The target is an LVIVD repeat-containing protein from Flavobacteriaceae.

Target sequence: MKKIKLLFFSLTLVGTLSLQSCFYNYYDDDDVPSQPHYSQYQAVIMSRAQLESSIKMTAPKNMIKAGKIYVKDTYIFITDENKGFHIYDNSNPNAPQLTGFLEVPGATDMAIKNNTIYINQAVDLVAVSINNSQVTVHKRIKNTFPQKISPDGWVHYAGENEIIVDWKS

Starting minibinder: DDDDDDAIVALMFRSFFEKIRRRRRRSSSSAIRREIRRVHRAVMRYLRRKNASSILLDLVSVAFELALRRL

In silico complex, binder last:
């Protein structure tokens, strides 16, 4: 009883706030213009089990698509979009050393709070830490984010066990 | 318990972020940013009143922060 009532209250609160903001377009449907059935890109898909076992530390890799940069102490993390994060030891700023790669398929962003790294892994939100080149996943909230849309704007309608981690041409 | 709270949070975020994604096609970034911040404050207030764990509060805050970065 109490947990069910709390669940309804939480869903109603967030839903009501979202609906209040949507009243600006009360009678609008979410129209998506008619589009061709194909994209110039192919979705790269993982099963749920593959996604959840995919986070690991590896030896340094070549950068493919650089993204945002994050600094924590003497370490620098450089996003490689949908692949993970390159890790540099910048204790000597004249000679930053590439020390490894945190492999996180589908990741594009991170936030660091204390010693915990929070990552958007495809549709999931994960909290990880790194110790002695070992990664620990402390918590995963599944299905936090919508599936990735292709770079040219197409939506792939994947099944429940088909998680889009990348789009490539 | 923690699994129930995780499920509630996931359901809320999936629905809300799907709506935000659809609205990006029709609304200005400033309007969407304002809504994200409003919902973020309301959700955090609620979770703090329910004594949610610190890791859950951090995860929720990061989800909203990441949503703002993508605008």
């Amino acid at each position: 009883m109490k947990k069910i009532k709390l669940l309804f209250f939480s869903l109603t609160l967030v839903g009501t706030l979202s609906l209040q903001s949507c009243f600006y377009n009360y009678y609008d449907d979410d129209d998506v213009p008619s589009q061709p059935h194909y994209s110039q890109y192919q979705a790269v898909i993982m099963s749920r089990a593959q996604l959840e076992s995919s986070i690991k530390m590896t030896a340094p890799k070549n950068m493919i698509k650089a993204g945002k940069i994050y600094v924590k102490d003497t370490y620098i993390f450089i996003t490689d979009e949908n692949k993970g994060f390159h890790i540099y030891d910048n204790s000597n700023p004249n000679a930053p050393q590439l020390t490894g790669f945190l492999e996180v398929p589908g990741a594009t962003d991170m936030a660091i709070k204390n010693n915990t790294i929070y990552i958007n892994q495809a549709v999931d939100l994960v909290a990880v830490s790194i110790n002695n080149s070992q990664v620990t996943v402390h918590k995963r909230i599944k299905n936090t984010f919508p599936q990735k849309i292709s770079p040219d704007g197409w939506v792939h309608y994947a099944g429940e066990n088909e998680i889009i981690v990348d789009w490539k041409s | 318990d923690d699994d129930d709270d995780d499920a509630i949070v996931a359901l809320m975020f999936r629905s809300f972020f799907e709506k935000i994604r659809r609205r990006r096609r029709r609304s200005s970034s400033s309007a969407i940013r304002r809504e994200i911040r409003r919902v973020h404050r309301a959700v955090m207030r609620y979770l703090r009143r329910k004594n949610a764990s610190s890791i859950l509060l951090d995860l929720v805050s990061v989800a909203f922060e990441l949503a703002l970065r993508r605008l």

Every structure and outcome here is a computational prediction, and none is a laboratory measurement.

After A42L, predicted affinity for the target is about the same. Ala42, in the binder's second helix, has no steady contact, and the longer leucine only grazes target Phe9. The starting design remains the parent.

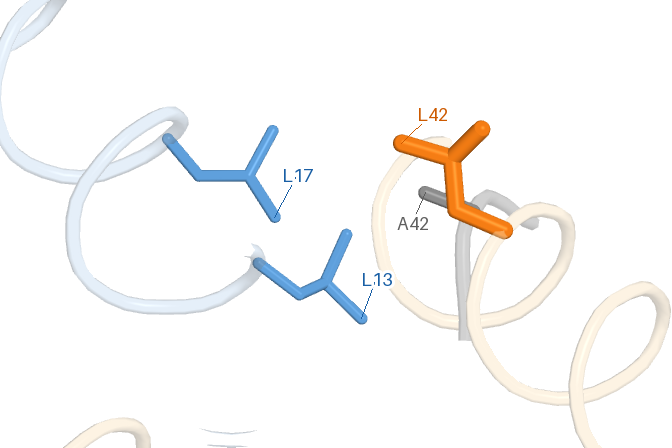
A42L near target Leu13 and Leu17, with the old side chain gray, the new one orange and target residues blue. Only one of the repeated predictions is pictured each time, with dashes for its possible hydrogen bonds; a bond that most other predictions lack is treated as absent in the text.

Within the binder, D58P/R70Q decreases predicted affinity. Asp58, in the third helix, rests against target Lys113 and Tyr118 and hydrogen-bonds to the tyrosine. Proline keeps just a glancing contact with Tyr118 and may also strain the helix. Position 70 skims target Asn120 either way, so proline is the likelier cause.

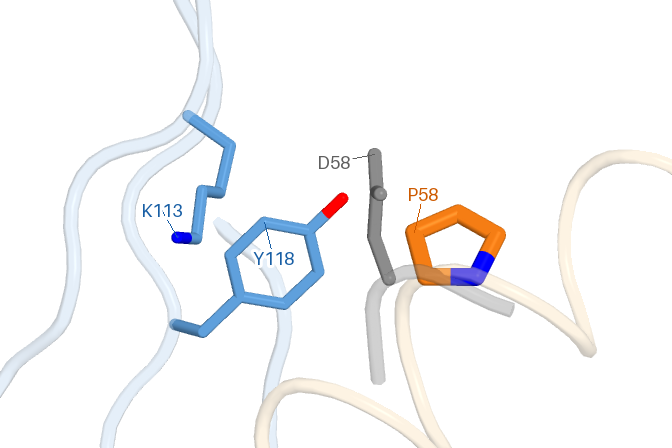
D58P with target Lys113 and Tyr118.

The R14H/R23F/D58M/R69H variant shows greatly reduced binding in the prediction. In the parent, these positions meet target Asn143, Ser21, Lys113 and Tyr118, and Asp109, respectively. The variant cannot be placed reliably on the target, so there are no new contacts to interpret.

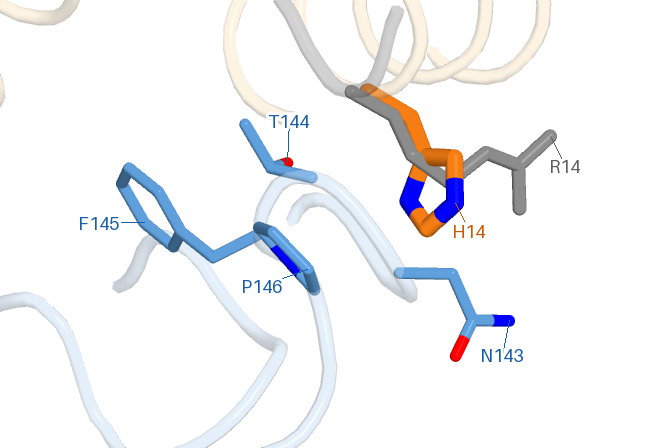
R14H with target Asn143, Thr144, Phe145 and Pro146.

The model suggests that L59M greatly enhances recognition of the target. Leu59, in the third helix, lies against target Tyr118, Leu125, Lys139 and Ile141. Methionine keeps these neighbors and also reaches Val126 and Ala127, probably because its longer, flexible chain fits this largely hydrophobic patch more fully. The binder shifts, and its Glu65 gains a salt bridge to target Lys113. This variant becomes the parent.

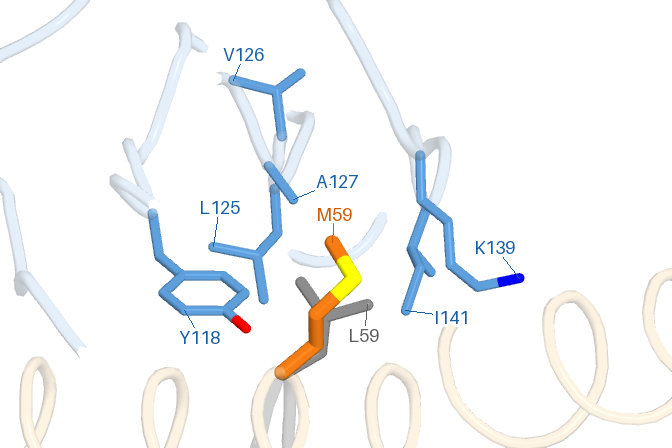
L59M with target Tyr118, Leu125, Val126, Ala127, Lys139 and Ile141.

In a word, the prediction for D6A/I32L is "better". Asp6, in the first helix, gives up its salt bridge to target Lys139, and alanine brushes Ile141. Binder Asp2 and Asp3 now pair with that lysine, so its charge still has partners. Position 32 has no steady contact before or after. Neither replacement is tested alone, and both are carried forward.

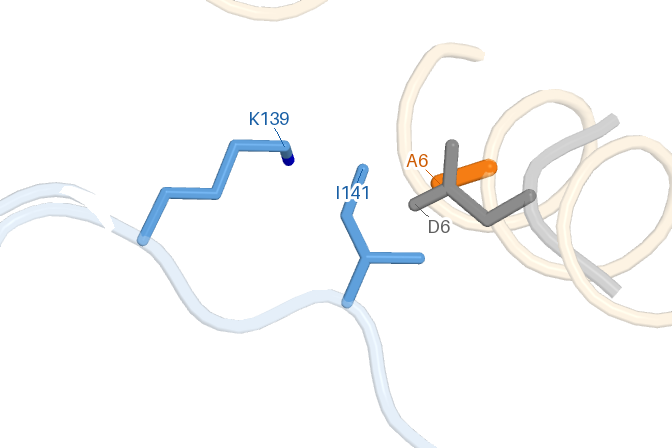
D6A with target Lys139 and Ile141.

If D58H is introduced, the predicted verdict for binding is impairment. Histidine still contacts target Tyr118 but loses Lys113, and binder Arg69 no longer packs against target Asp109. A small acidic side chain may suit the neighboring lysine better than a bulkier, mostly neutral ring.

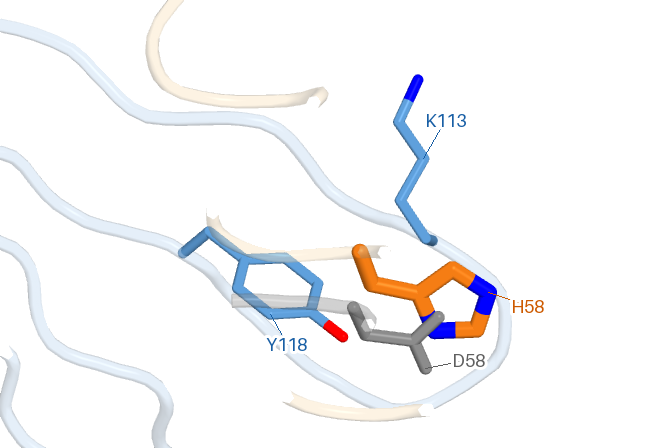
D58H with target Lys113 and Tyr118.

After M12S/F13D/Y46Q/R69H, predicted affinity is far lower. Arg69, in the third helix, forms a salt bridge with target Asp109 and a hydrogen bond to the Met110 backbone; histidine trades these for contacts with Lys68. Asp13 loses the phenylalanine's packing on target Thr144, and Gln46 loses the tyrosine's on Leu6. Ser12 gains a hydrogen bond to the target's Lys142 backbone, but the binder shifts and its salt bridges to Lys139 break. Several losses probably add up.

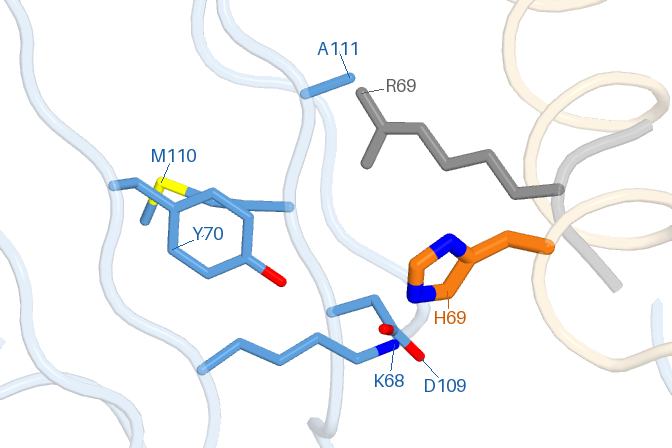
R69H with target Lys68, Tyr70, Asp109, Met110 and Ala111.

Within the first helix, R14K/K19I decreases predicted affinity. Arg14 lies against target Asn143 and hydrogen-bonds to it, whereas lysine retains only the backbone hydrogen bond to Thr144. Equal charge evidently does not guarantee equal contacts, perhaps because lysine lacks arginine's broad guanidinium group. Ile19 also loses the hydrogen bond to target Ser18, so the cause may be shared.

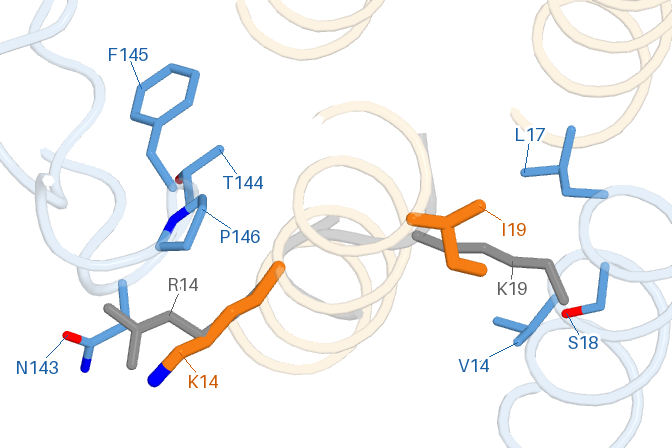
R14K/K19I with target Leu17, Ser18 and Asn143 through Pro146.

The V9H/R14E/R21E/L56M variant shows much weaker predicted binding. Glu14 leaves target Asn143 and Thr144. Arg21 lies across target Pro146 and Ile149 and hydrogen-bonds to the Gln147 backbone, while glutamate keeps only Pro146. Met56 settles against target Ile141, position 9 stays out of steady contact, and the binder shifts. The two charge reversals plausibly loosen the first helix from this target loop.

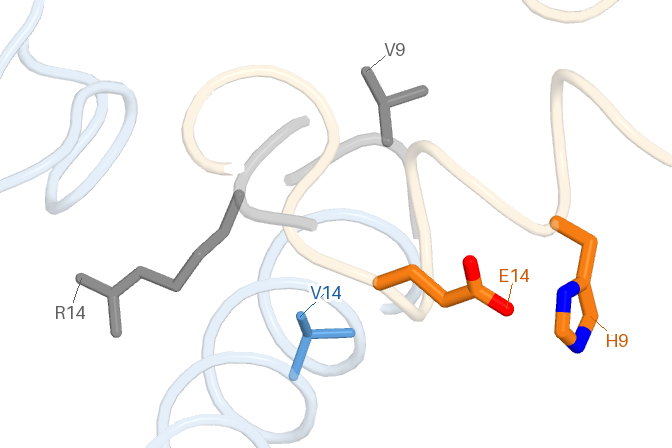
R14E and V9H near target Val14, with the old binder laid onto the new pose.

The model suggests that K19I/L66F has little effect on recognition. Leu66, in the third helix, contacts target Asp109 and Asn120, and the larger phenylalanine adds Met110, Ala111 and Phe145. Meanwhile Ile19 loses target Ser18, and binder Arg14 loses its packing on Asn143. Gains and losses may cancel, and neither replacement is kept.

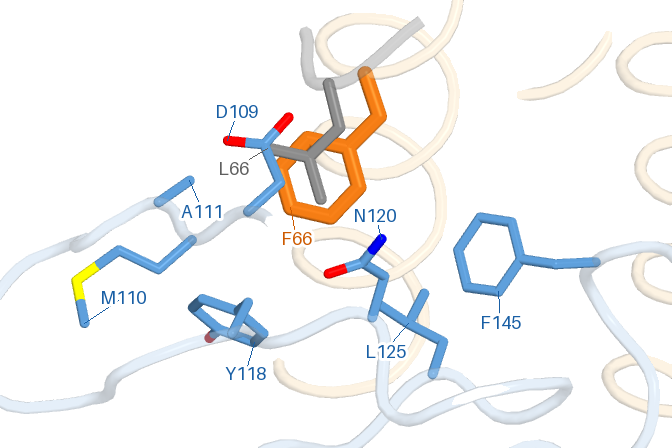
L66F with target Asp109, Met110, Ala111, Asn120 and Phe145.

Summed up in a word, K19T/R69Q is predicted to be worse. Glutamine hydrogen-bonds to target Lys68 but, being neutral, cannot replace the arginine's salt bridge to Asp109; the Met110 backbone bond goes too. Thr19 keeps only a faint contact with target Ser18. As with histidine, leaving Asp109 accompanies a poorer result, though other replacements are again present.

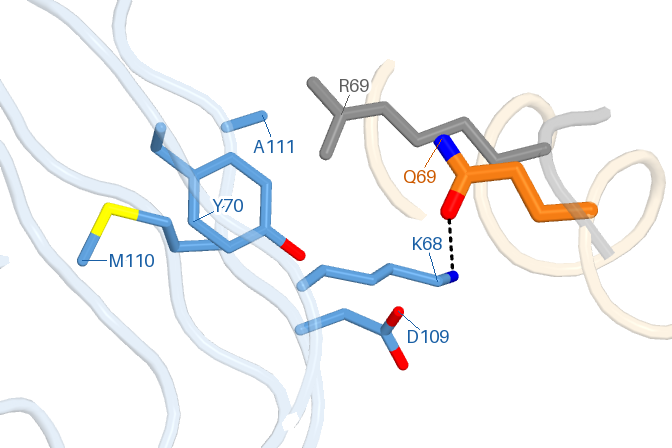
R69Q with target Lys68, Tyr70, Asp109, Met110 and Ala111.

If V62Y is introduced, the computed verdict is essentially no change. Val62, in the third helix, contacts target Ala111, Lys113 and Tyr118. Tyrosine leaves Lys113, extends to Met110, Ile119 and Leu125, and hydrogen-bonds to Asp109 and the nearby backbone. The contacts do not explain why this richer network brings no gain. Valine stays.

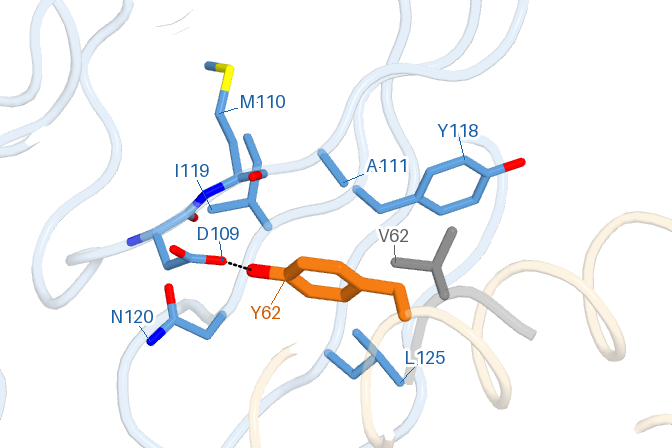
V62Y with target Asp109, Met110, Ala111, Tyr118, Ile119 and Leu125.

After R23K/K50R, predicted affinity is about the same. Lys23 loses the arginine's packing and hydrogen bond with target Ser21, and Arg50 loses the lysine's contact with target Lys2. These contacts near the target's N-terminus appear to matter little. The parent is unchanged.

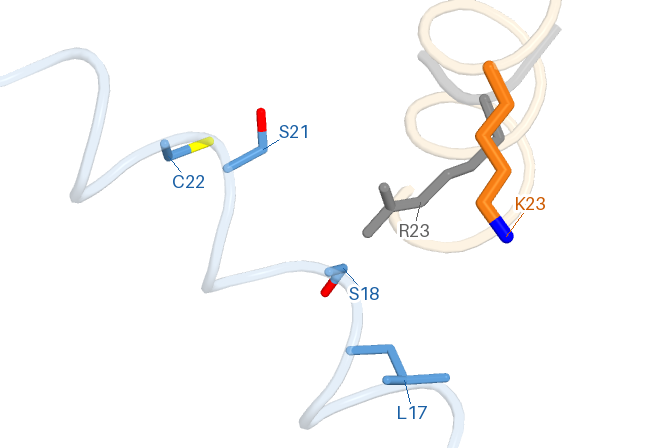
R23K with target Leu17, Ser18, Ser21 and Cys22.

Within the binder, F13Y/M44R/K50R/N51G sharply decreases predicted affinity. Tyr13 rests on target Thr144 as phenylalanine does, position 50 moves from target Lys2 to Leu6, and positions 44 and 51 make no steady contact. Nothing here accounts for so large a drop, and an effect on the binder's own fold is only a possibility.

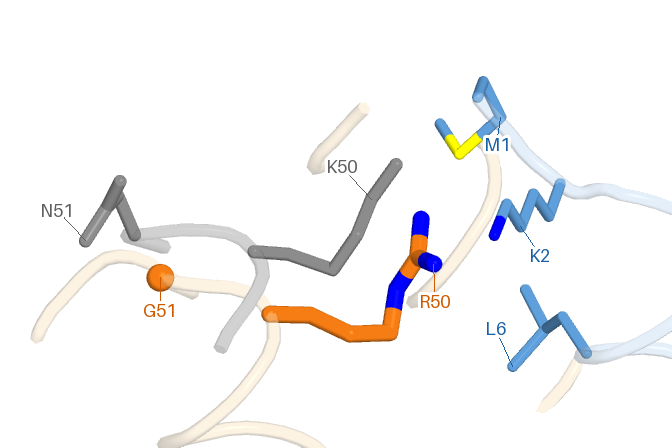
K50R and N51G with target Met1, Lys2 and Leu6.

The D2S/R25E variant shows reduced binding in the model. Ser2 cannot form the aspartate's salt bridge to target Lys139. Arg25, also in the first helix, hydrogen-bonds to the target's Asp30 backbone, while glutamate loses that bond and brings negative charge toward an acidic stretch. Either loss could explain the result.

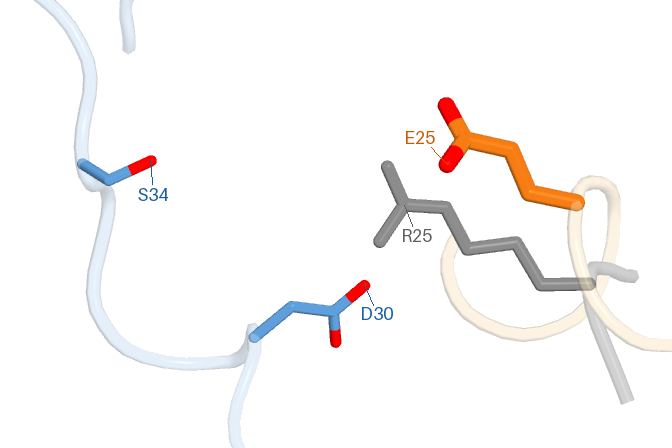
R25E with target Asp30 and Ser34.

The model suggests that L11G/F17Y/V43A/L66F enhances recognition. Phe66 covers target Asp109, Met110, Ala111, Ile119 and Asn120, more than leucine does. Tyr17 keeps the phenylalanine's packing on target Phe145 and Pro146, and positions 11 and 43 have no steady contact. The binder shifts, bringing its Phe13 against target Phe145. Since L66F brings no gain alongside K19I, the credit belongs to the combination, which becomes the parent.

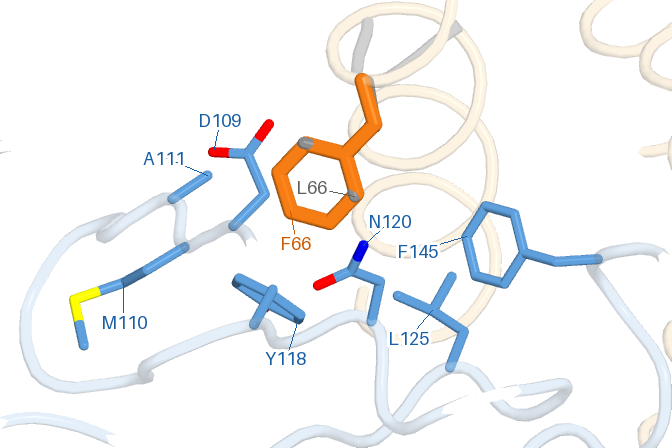
L66F with target Asp109, Met110, Ala111, Tyr118 and Asn120.

For A6D/Y17R/D58N/F66L, the prediction in brief is "far worse". Leu66 retains only target Asp109. Asp6 leaves target Ile141 and regains Lys139, while binder Asp2 and Asp3 lose it. Arg17 still contacts target Phe145 and Pro146 and bonds to the Asn143 backbone, and Asn58 keeps Lys113 and Tyr118, hydrogen-bonding to the latter. The binder shifts, and its Phe13 leaves target Phe145. Reduced aromatic packing is a plausible contributor.

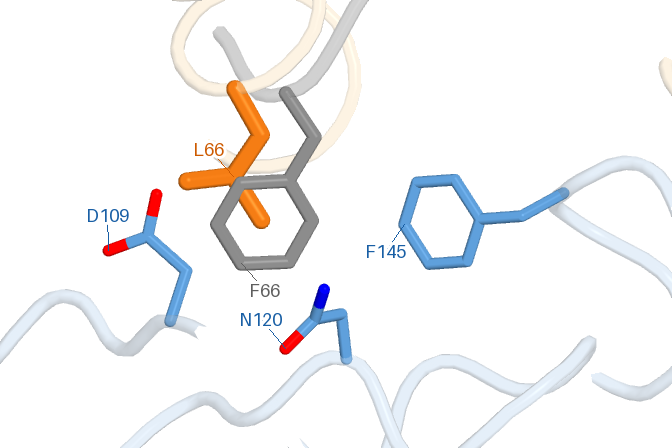
F66L with target Asp109, Asn120 and Phe145, with the old binder laid onto the new pose.

The best design carries D6A/L11G/F17Y/I32L/V43A/L59M/L66F. It is predicted to bind far better than the start, with a confidently modelled interface.

Final minibinder: DDDDDAAIVAGMFRSFYEKIRRRRRRSSSSALRREIRRVHRAAMRYLRRKNASSILLDMVSVAFEFALRRL

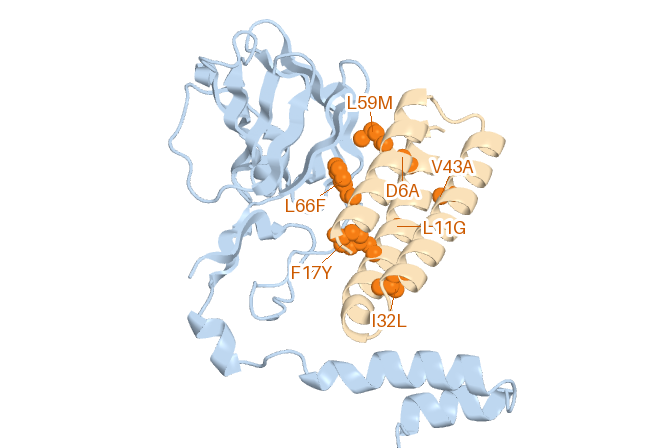
The final complex, with the target pale blue, the binder pale orange and side chains that differ from the start as orange spheres.

The predictions favor a binder whose third helix lies on the target's strands. The clearest preference is methionine over leucine at position 59, in the patch around target Tyr118, Leu125 and Ile141. Small, acidic Asp58 suits target Lys113 and Tyr118, and valine suffices at 62. Less certainly, position 66 favors an aromatic ring by target Met110 and Ala111, and position 69 an arginine paired with Asp109.

In the first helix, the favored design sets aromatic residues at 13 and 17 and arginines at 14 and 21 against the target loop from Asn143 to Ile149. Acidic residues at 2 and 3 meet target Lys139, with small Ala6 beside Ile141. The predictions disfavor histidine at 58 and, from combined replacements only, proline there, loss of Arg14 or Arg69, and acidic residues at 13, 14, 21 or 25. Extra contacts alone do not ensure better predicted binding.